The target was an Lrp/AsnC family transcriptional regulator from Nitrosopumilus sp.

Target sequence: MSGINEYQAVLMKLKPSKSLEAVKDSIRDYITKLDNYLMVSNMEGEWNMLVLLQINSEKINTSQKIVEKFSDELIDYRINEIDIKDVSILNMSLLLL

Starting minibinder sequence: MSEEERELLELLREEMEEIVEDWLEEGRESLLFNIMVRGKKFYAFIFRDGDRYEAYLFKDPNGEALVEDDGSPYEIIEELIALIEEELE

Computed backbone of the complex, before any changes:
Amino acid sequence: MSGINEYQAVLMKLKPSKSLEAVKDSIRDYITKLDNYLMVSNMEGEWNMLVLLQINSEKINTSQKIVEKFSDELIDYRINEIDIKDVSILNMSLLLL
Amino acid sequence: MSEEERELLELLREEMEEIVEDWLEEGRESLLFNIMVRGKKFYAFIFRDGDRYEAYLFKDPNGEALVEDDGSPYEIIEELIALIEEELE
């Protein structure tokens, strides 16, 4: 398995329904069983769920498989290429002051 | 807020702005900041939506977003810093 650092984000807008929370749970259950998921989050606003994935040649279709599997539940989706940037503020002089 | 905390937040702002400027130049669709400040982790997800940018801040990457925002990238960073400051309390 290569150490590829390619990442994709899947944004999902879900159909309003009485069973919305059950649909979110079903999506989360599927995502958390994938070998290459990094993050699955709920959002309030225009988009309801965010999924982050690590992508390589063997898993390049993962985002498309997700949206196809849940297509009946989706109003809209986006599959974005994403940069992940670490920001860490370490200042030992601040700790010593 | 202490002077130490103010200095940490200003360093965070400066680094986030530099990263955002590079990201805008490269033209990718989305950006996630994986932020560590004073041992606390935050995740800021930013993406382009038409002619605006939207952002979400998380403490738990598998939970619910703390806030939703939209605006210019610099306005988003300013608001993300304010929210992080509030969470550092």

Every structure and outcome described here was predicted by computation, and none was measured.

## Round 1: Positions 15, 28 and 43

The binder received Glu15→Ala, Arg28→Asn and Tyr43→Leu. Glu15 had touched target Val87, Arg28 had formed a salt bridge with target Asp83, and Tyr43 had lacked a steady partner. Predicted binding improved, and this variant became the working design. Asn28 hydrogen-bonded to target Asp83 through backbone and side chain, Leu43 met target Met39, and Ala15 kept little contact. Either the hydrogen bonds or the added nonpolar contact could explain the gain.

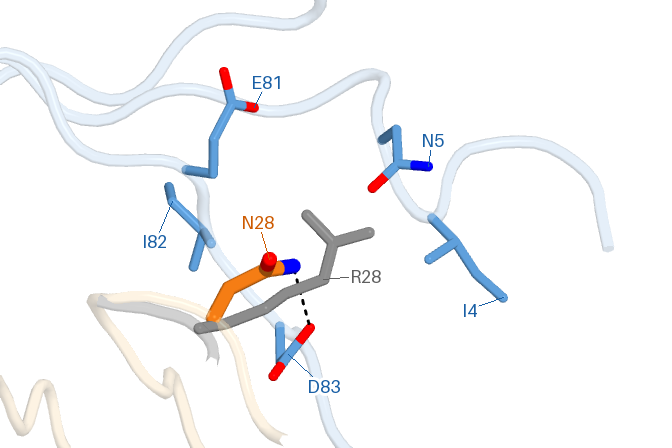
Arg28→Asn near target Glu81, Ile82 and Asp83, with the old side chain gray, the new one orange and target residues blue. Each close-up shows one of several predicted models, with close polar atoms joined by dashes; the description keeps to bonds found in a majority of the models.

## Round 2: Positions 4, 29 and 58

Glu4→Met, at a position without steady contact, accompanied Glu29→Arg and Phe58→Leu. Glu29 had hydrogen-bonded to the backbone of target Glu81, and Phe58 had covered target Met39, Ser41, Met43 and Leu50. The prediction flagged a possible large loss of affinity, and the mutations were dropped. The binder could not be placed reliably, so no contacts explained the result.

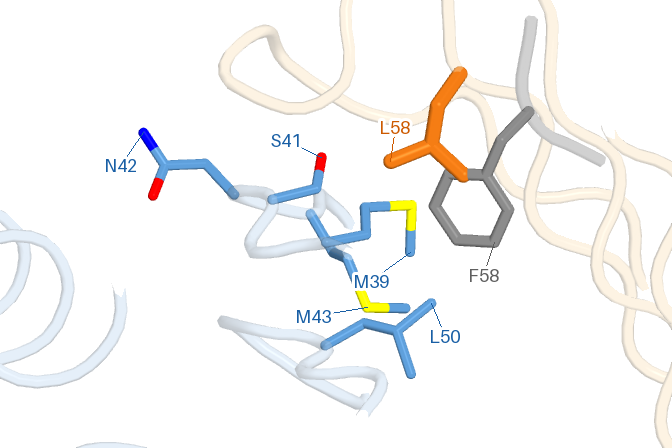
Phe58→Leu beside target Met39, Ser41, Met43 and Leu50.

## Round 3: Positions 34, 36 and 56

The mutations were Asn34→Arg, Met36→Asn and Tyr56→Asn. Asn34 had hydrogen-bonded to target Asp86, Met36 had touched target Ser88 and Leu90, and Tyr56 had rested against target Met43. This binder far outperformed the working design in the prediction and replaced it. Arg34 formed a salt bridge with target Asp86 and lay along target Ile84, while Asn56 bonded to the backbone of target Glu44. Asn36 preserved the backbone pairing between strands. Arginine plausibly suited adjacent acidic and nonpolar partners, though its contribution was not isolated.

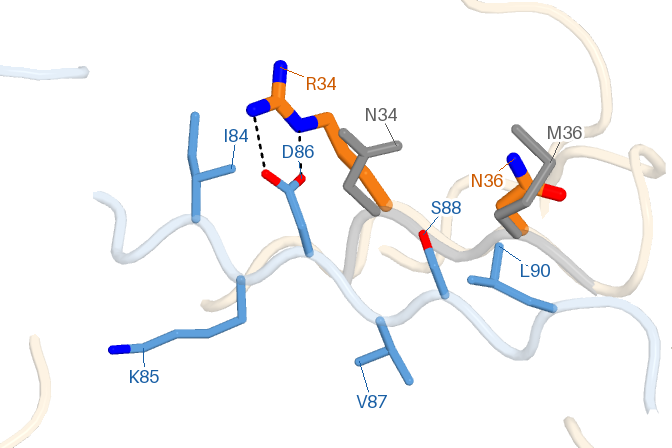
Asn34→Arg and Met36→Asn along target Ile84, Asp86, Ser88 and Leu90.

## Round 4: Positions 23, 28 and 37

Trp23→His and Asn28→Lys altered neighbors of target Asp83, while Val37→Met replaced a residue grazing target Ile89. Predicted binding dropped, and the round 3 design was retained. His23 and Lys28 both engaged target Asp83, and Met37 reached target Ile89, but binder Glu29 and Ser30 lost hydrogen bonds to target Glu81. Lysine's new salt bridge may not have repaid that looser pairing.

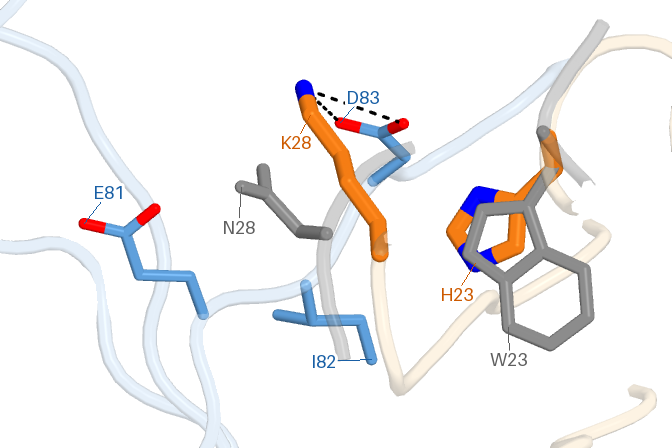
Asn28→Lys and Trp23→His near target Glu81, Ile82 and Asp83.

## Round 5: Positions 29, 32 and 64

Glu29→Asn, Leu32→Arg and Glu64→Ser came together. The glutamates had bonded to target Glu81 and Asn42, respectively, and Leu32 had nestled against target Leu52 and Ile84. Bearing these mutations, the binder was predicted to bind far less strongly and was set aside. No dependable complex emerged, although a charge facing that nonpolar patch was a plausible liability.

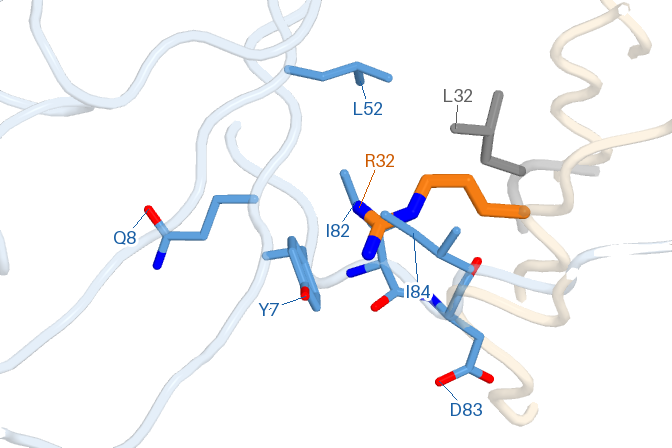
Leu32→Arg near target Leu52, Ile82 and Ile84, with the variant superimposed on the earlier pose.

## Round 6: Positions 29, 34 and 54

The binder received Glu29→Ala, Arg34→Gly and Glu54→Arg. Glu29 had bonded to target Glu81, Arg34 had paired with target Asp86, and Glu54 had brushed target Trp47. The predicted result was a large regression, leaving the working design unchanged. Arg54 gained a salt bridge to target Glu46, but Gly34 kept only backbone bonds and Ala29 lost its hydrogen bonds. These losses probably outweighed the new charge pair.

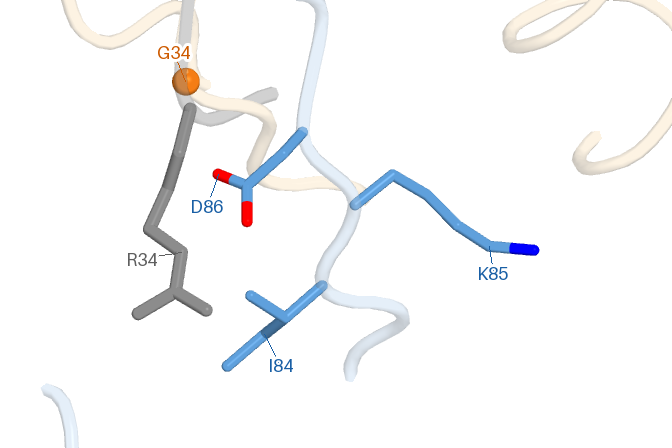
Arg34→Gly opposite target Ile84, Lys85 and Asp86.

## Round 7: Positions 11, 31 and 34

Leu11→Met, Leu31→Ala and Arg34→Tyr followed. Leu11 had grazed target Ile89, Leu31 had touched target Asp83 and Lys85, and Arg34 had spanned target Ile84 and Asp86. The model signalled a possible steep affinity loss, and nothing was kept. Met11 settled against target Ile89, but Ala31 no longer reached target Lys85 and Tyr34 offered no salt bridge, suggesting a weaker hold on the target strand.

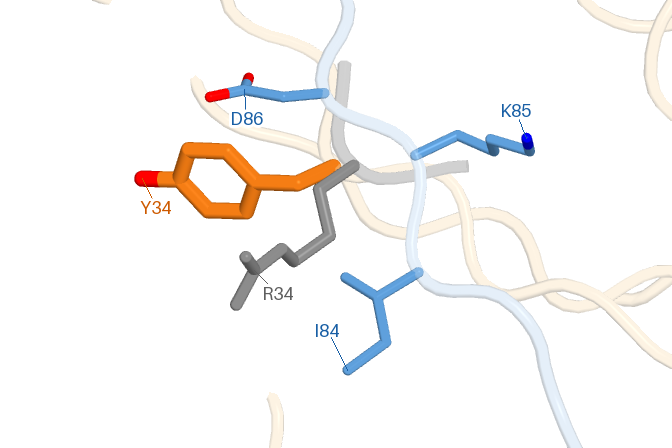
Arg34→Tyr beside target Ile84, Lys85 and Asp86.

## Round 8: Positions 32, 60 and 61

Leu32→Arg was combined with Asp60→Pro and Pro61→Glu. Leu32 had contacted target Leu52 and Ile84, Asp60 had skimmed target Ser41, and Pro61 had rested on target Met39. The variant greatly underperformed the working design in the prediction and was discarded. It docked differently, with Arg32 bonding to target backbone, Pro60 meeting target Tyr37 and Glu61 reaching target Arg28. Arginine's preference for polar partners may have disrupted the original strand pairing.

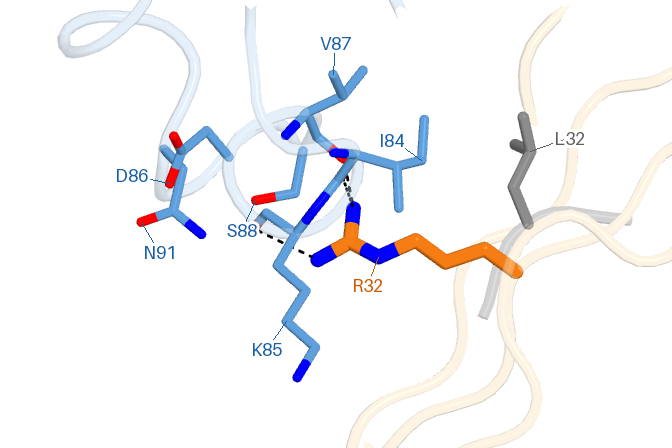
Leu32→Arg near target Ile84, Lys85 and Val87, with the earlier binder overlaid on the variant.

## Round 9: Positions 8, 45 and 49

The mutations were Leu8→Val, Phe45→Trp and Asp49→Phe. Leu8 had touched target Ile89 and Met92, Phe45 had fitted against target Ala9, Leu11 and Leu50, and Asp49 had paired with target Arg78. Predicted binding fell sharply, so the working design stood. Crowding by tryptophan or removal of the salt bridge might have contributed, but the modelled placement was too uncertain to tell.

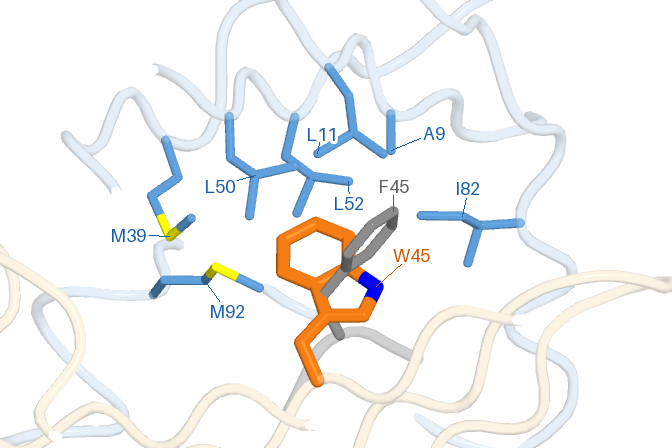
Phe45→Trp among target Ala9, Leu11 and Leu50.

## Round 10: Positions 29, 49 and 58

Glu29→Arg, Asp49→Ser and Phe58→Asn replaced the respective partners of target Glu81, target Arg78 and the target's Met39 and Leu50 patch. This binder was expected to bind much less strongly and was not retained. Arg29 formed salt bridges with target Glu81 and Asp83, Ser49 lost the one to target Arg78, and Asn58 hydrogen-bonded to target Ser41. The new polar contacts apparently could not replace the lost pairing and aromatic cover.

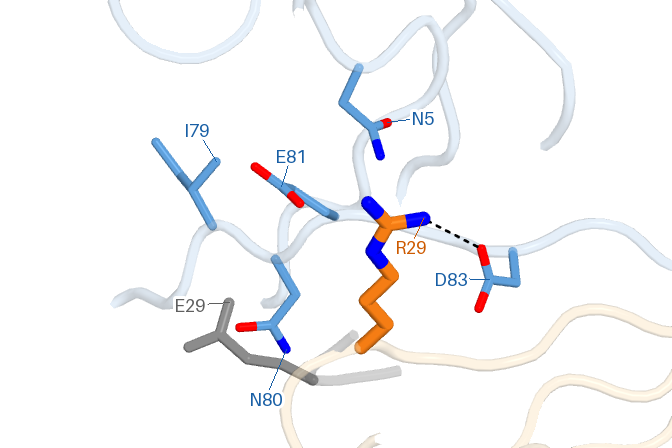
Glu29→Arg near target Asn80, Glu81 and Asp83.

## Round 11: Positions 31, 33 and 65

Leu31→Tyr and Phe33→Trp enlarged residues touching target Lys85, while Ala65→Val altered a backbone partner of target Asn42. The computed outcome was a marked regression, and the working design remained. Tyr31 kept its neighbors, but Trp33 lost target Val87 and Val65 lost the backbone bond. Added bulk may have hindered close approach.

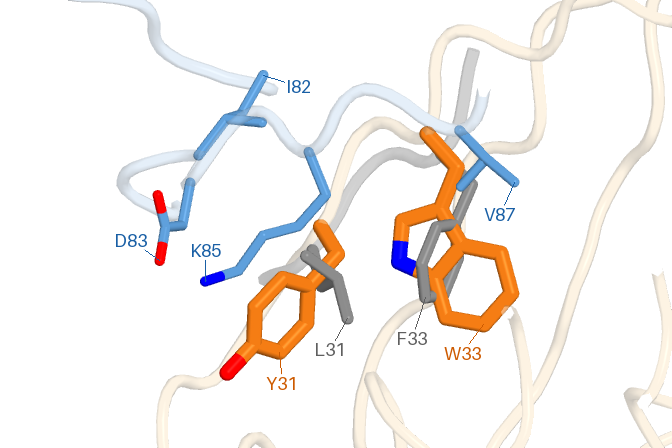
Leu31→Tyr and Phe33→Trp along target Asp83, Lys85 and Val87.

## Round 12: Positions 11, 56 and 58

The binder received Leu11→Trp, Asn56→Arg and Phe58→Ser. Leu11 had brushed target Ile89, Asn56 had engaged target Met43 and Glu44, and Phe58 had covered target Met39, Ser41 and Leu50. A possible large affinity loss was predicted, and the mutations were dropped. Trp11 added little, Arg56 turned toward target Ser41 and Asn42, and Ser58 fell short of target Leu50. Reduced nonpolar burial was one likely cost.

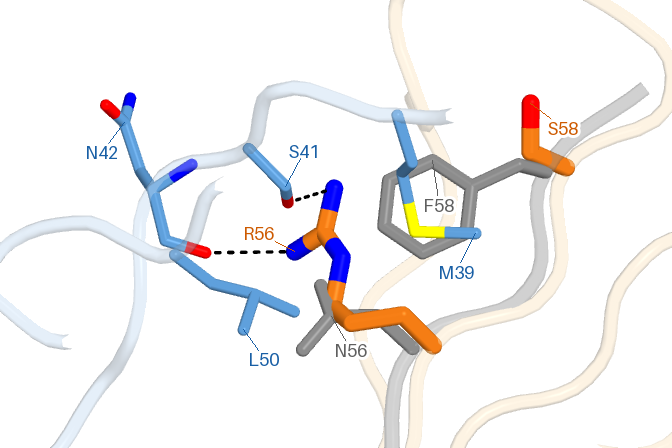
Asn56→Arg and Phe58→Ser near target Met39, Ser41, Asn42 and Leu50, with the earlier binder overlaid.

## Round 13: Positions 35, 62 and 68

Ile35→Phe, Asn62→Leu and Glu68→Lys were combined. Ile35 had grazed target Val87, the Asn62 backbone had bonded to target Arg28, and Glu68 had touched target Glu44. The variant fell far below the working design in the prediction and was set aside. Phe35 and Lys68 contacted the target, but Leu62 had no steady partner and binder Pro61 lost its bond to target Ser41, suggesting a disturbed loop.

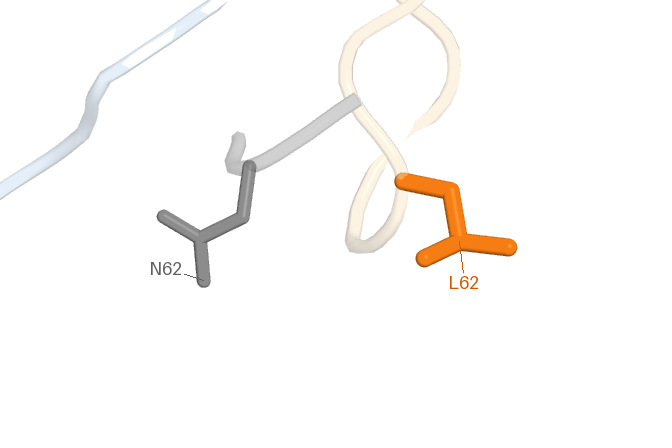
Asn62→Leu with the earlier binder overlaid and no target residue near enough to draw.

## Round 14: Positions 29, 30 and 36

Glu29→His and Ser30→His altered backbone partners of target Glu81, and Asn36→Leu changed one paired with target Val87 and Ile89. Computed binding dropped steeply, and nothing was carried forward. The binder shifted, with His29 bonding to target Arg78 and His30 meeting target Ala9, Leu11 and Leu50, while Leu36 stayed paired. Histidine may have been too large for serine's place.

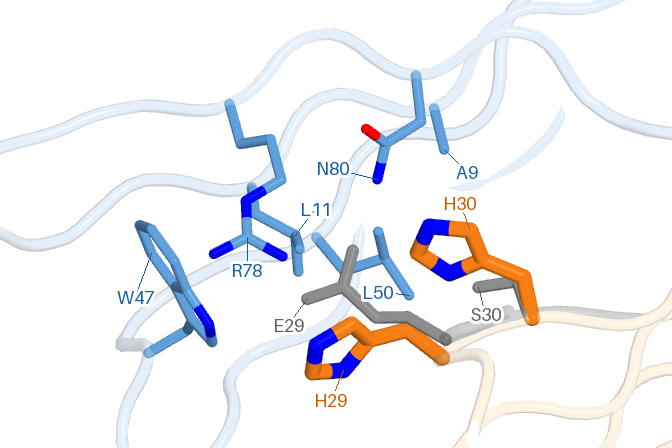
Ser30→His and Glu29→His near target Ala9, Leu11, Leu50, Arg78 and Asn80, with the earlier binder overlaid.

## Round 15: Positions 28, 36 and 63

Asn28→Pro, Asn36→Ser and Gly63→Asp changed residues whose backbone partners had included target Asp83, Val87 and Asn42, respectively. So modified, the binder was predicted to bind far more weakly and was discarded. No trustworthy arrangement was available to explain this, although introducing proline and removing glycine can both restrict a loop's shape.

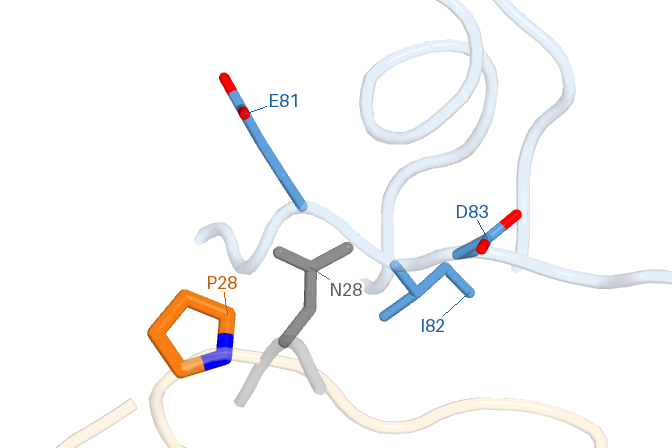
Asn28→Pro beside target Glu81, Ile82 and Asp83.

## Round 16: Positions 8, 28 and 33

Here Asn28→Pro accompanied Leu8→Phe and Phe33→Asp. Asn28 had bonded to target Asp83, Leu8 had touched target Ile89 and Met92, and Phe33 had covered target Lys85 and Val87. The prediction was a regression from the working design, which stood. Phe8 kept the same neighbors, but Pro28 made no hydrogen bonds and Asp33 retained little contact. Either loss could have mattered.

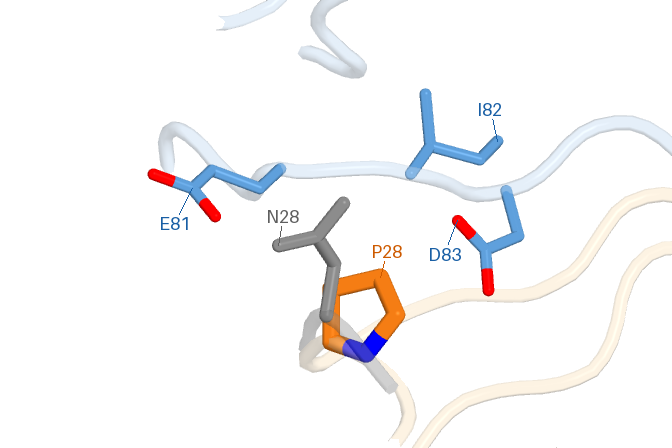
Asn28→Pro shown with target Glu81, Ile82 and Asp83.

## Round 17: Positions 4, 12 and 29

The mutations were Glu4→Asp, Leu12→Ile and Glu29→Gln. Glu4 had skimmed target Met92, Leu12 had contacted target Val87 and Ile89, and Glu29 had bonded to target Glu81. The model flagged a possible severe affinity loss, and the variant was dropped. Its placement was unresolved, leaving the cost of such conservative changes unexplained.

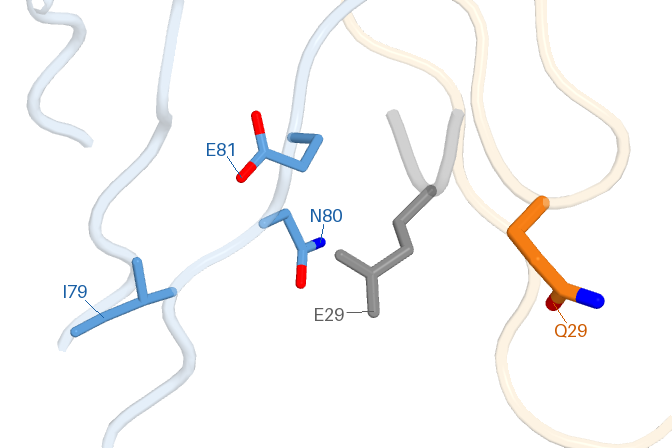
Glu29→Gln near target Ile79, Asn80 and Glu81, with the variant superimposed on the earlier pose.

## Round 18: Positions 29, 45 and 64

Glu29→Asp and Glu64→Asp shortened hydrogen-bond partners of target Glu81 and Asn42, while Phe45→Tyr added a hydroxyl to the ring touching target Ala9, Leu11 and Leu50. This binder substantially underperformed in the prediction and was not kept. Tyr45 bonded to target Asn80 but left target Leu11. Both aspartates made only faint contact, perhaps for lack of reach.

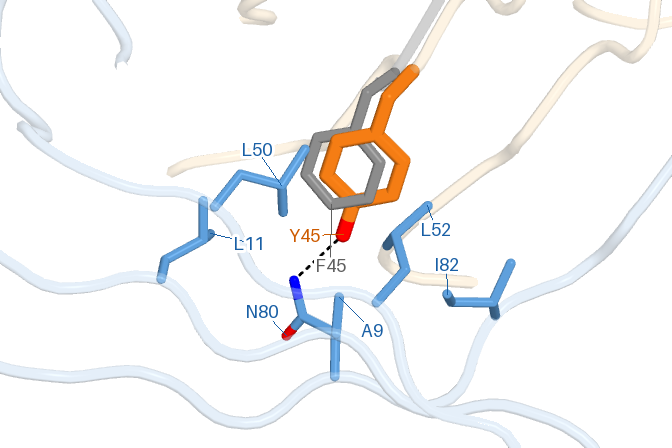
Phe45→Tyr among target Ala9, Leu11, Leu50 and Asn80.

## Round 19: Positions 28, 29 and 62

Asn28→His, Glu29→Lys and Asn62→Gln replaced residues bonded to target Asp83, Glu81 and Arg28, respectively. Predicted binding declined, and the working design stayed. Lys29 formed a salt bridge with target Asp83 and Gln62 added a bond to target Tyr37, but His28 lost steady contact. The hydrogen bonds surrendered at binder positions 28 and 29 were probably worth more.

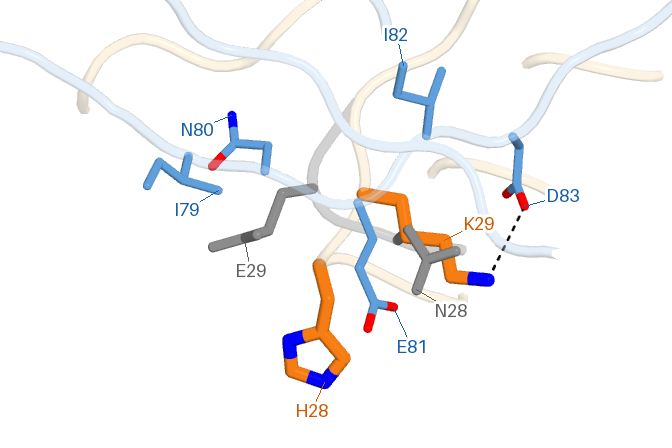
Glu29→Lys and Asn28→His near target Asn80, Glu81, Ile82 and Asp83.

## The best design and what the predictions favored

The round 3 design was best overall, with far better predicted binding than the start. It carried Glu15→Ala, Arg28→Asn, Asn34→Arg, Met36→Asn, Tyr43→Leu and Tyr56→Asn.

Final sequence: MSEEERELLELLREAMEEIVEDWLEEGNESLLFRINVRGKKFLAFIFRDGDRYEANLFKDPNGEALVEDDGSPYEIIEELIALIEEELE

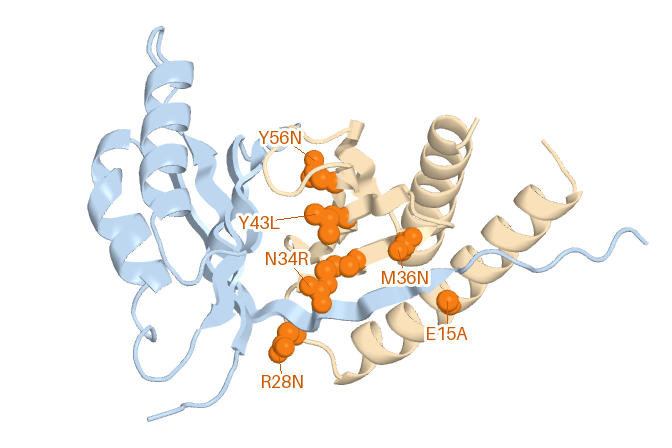
The final complex, with the target pale blue, the binder pale orange and side chains differing from the start as orange spheres.

Because mutations always came in groups, individual preferences remained inferences. The predictions favored backbone pairing of binder residues 28 to 38 with target Glu81 through Ile89. Along this stretch, the preferred binder had hydrogen-bonding Asn28 and Glu29, a small Ser30, nonpolar Leu31, Leu32 and Phe33, and a long, positive Arg34 facing target Asp86.

Beside that strand, they favored binder Phe45 against target Ala9, Leu11 and Leu50, and binder Phe58 against target Met39 and Leu50. Binder Leu8 and Leu12 covered target Ile89, binder Asp49 paired with target Arg78, and the binder loop from Pro61 to Ala65 bonded to target Val40 through Asn42.

The predictions disfavored variants with arginine at binder position 32, smaller residues at 58, larger rings at 45, or replacements for Asn28, Glu29 or Arg34. A new salt bridge was not enough where the strand's existing hydrogen bonds or nonpolar cover had been lost.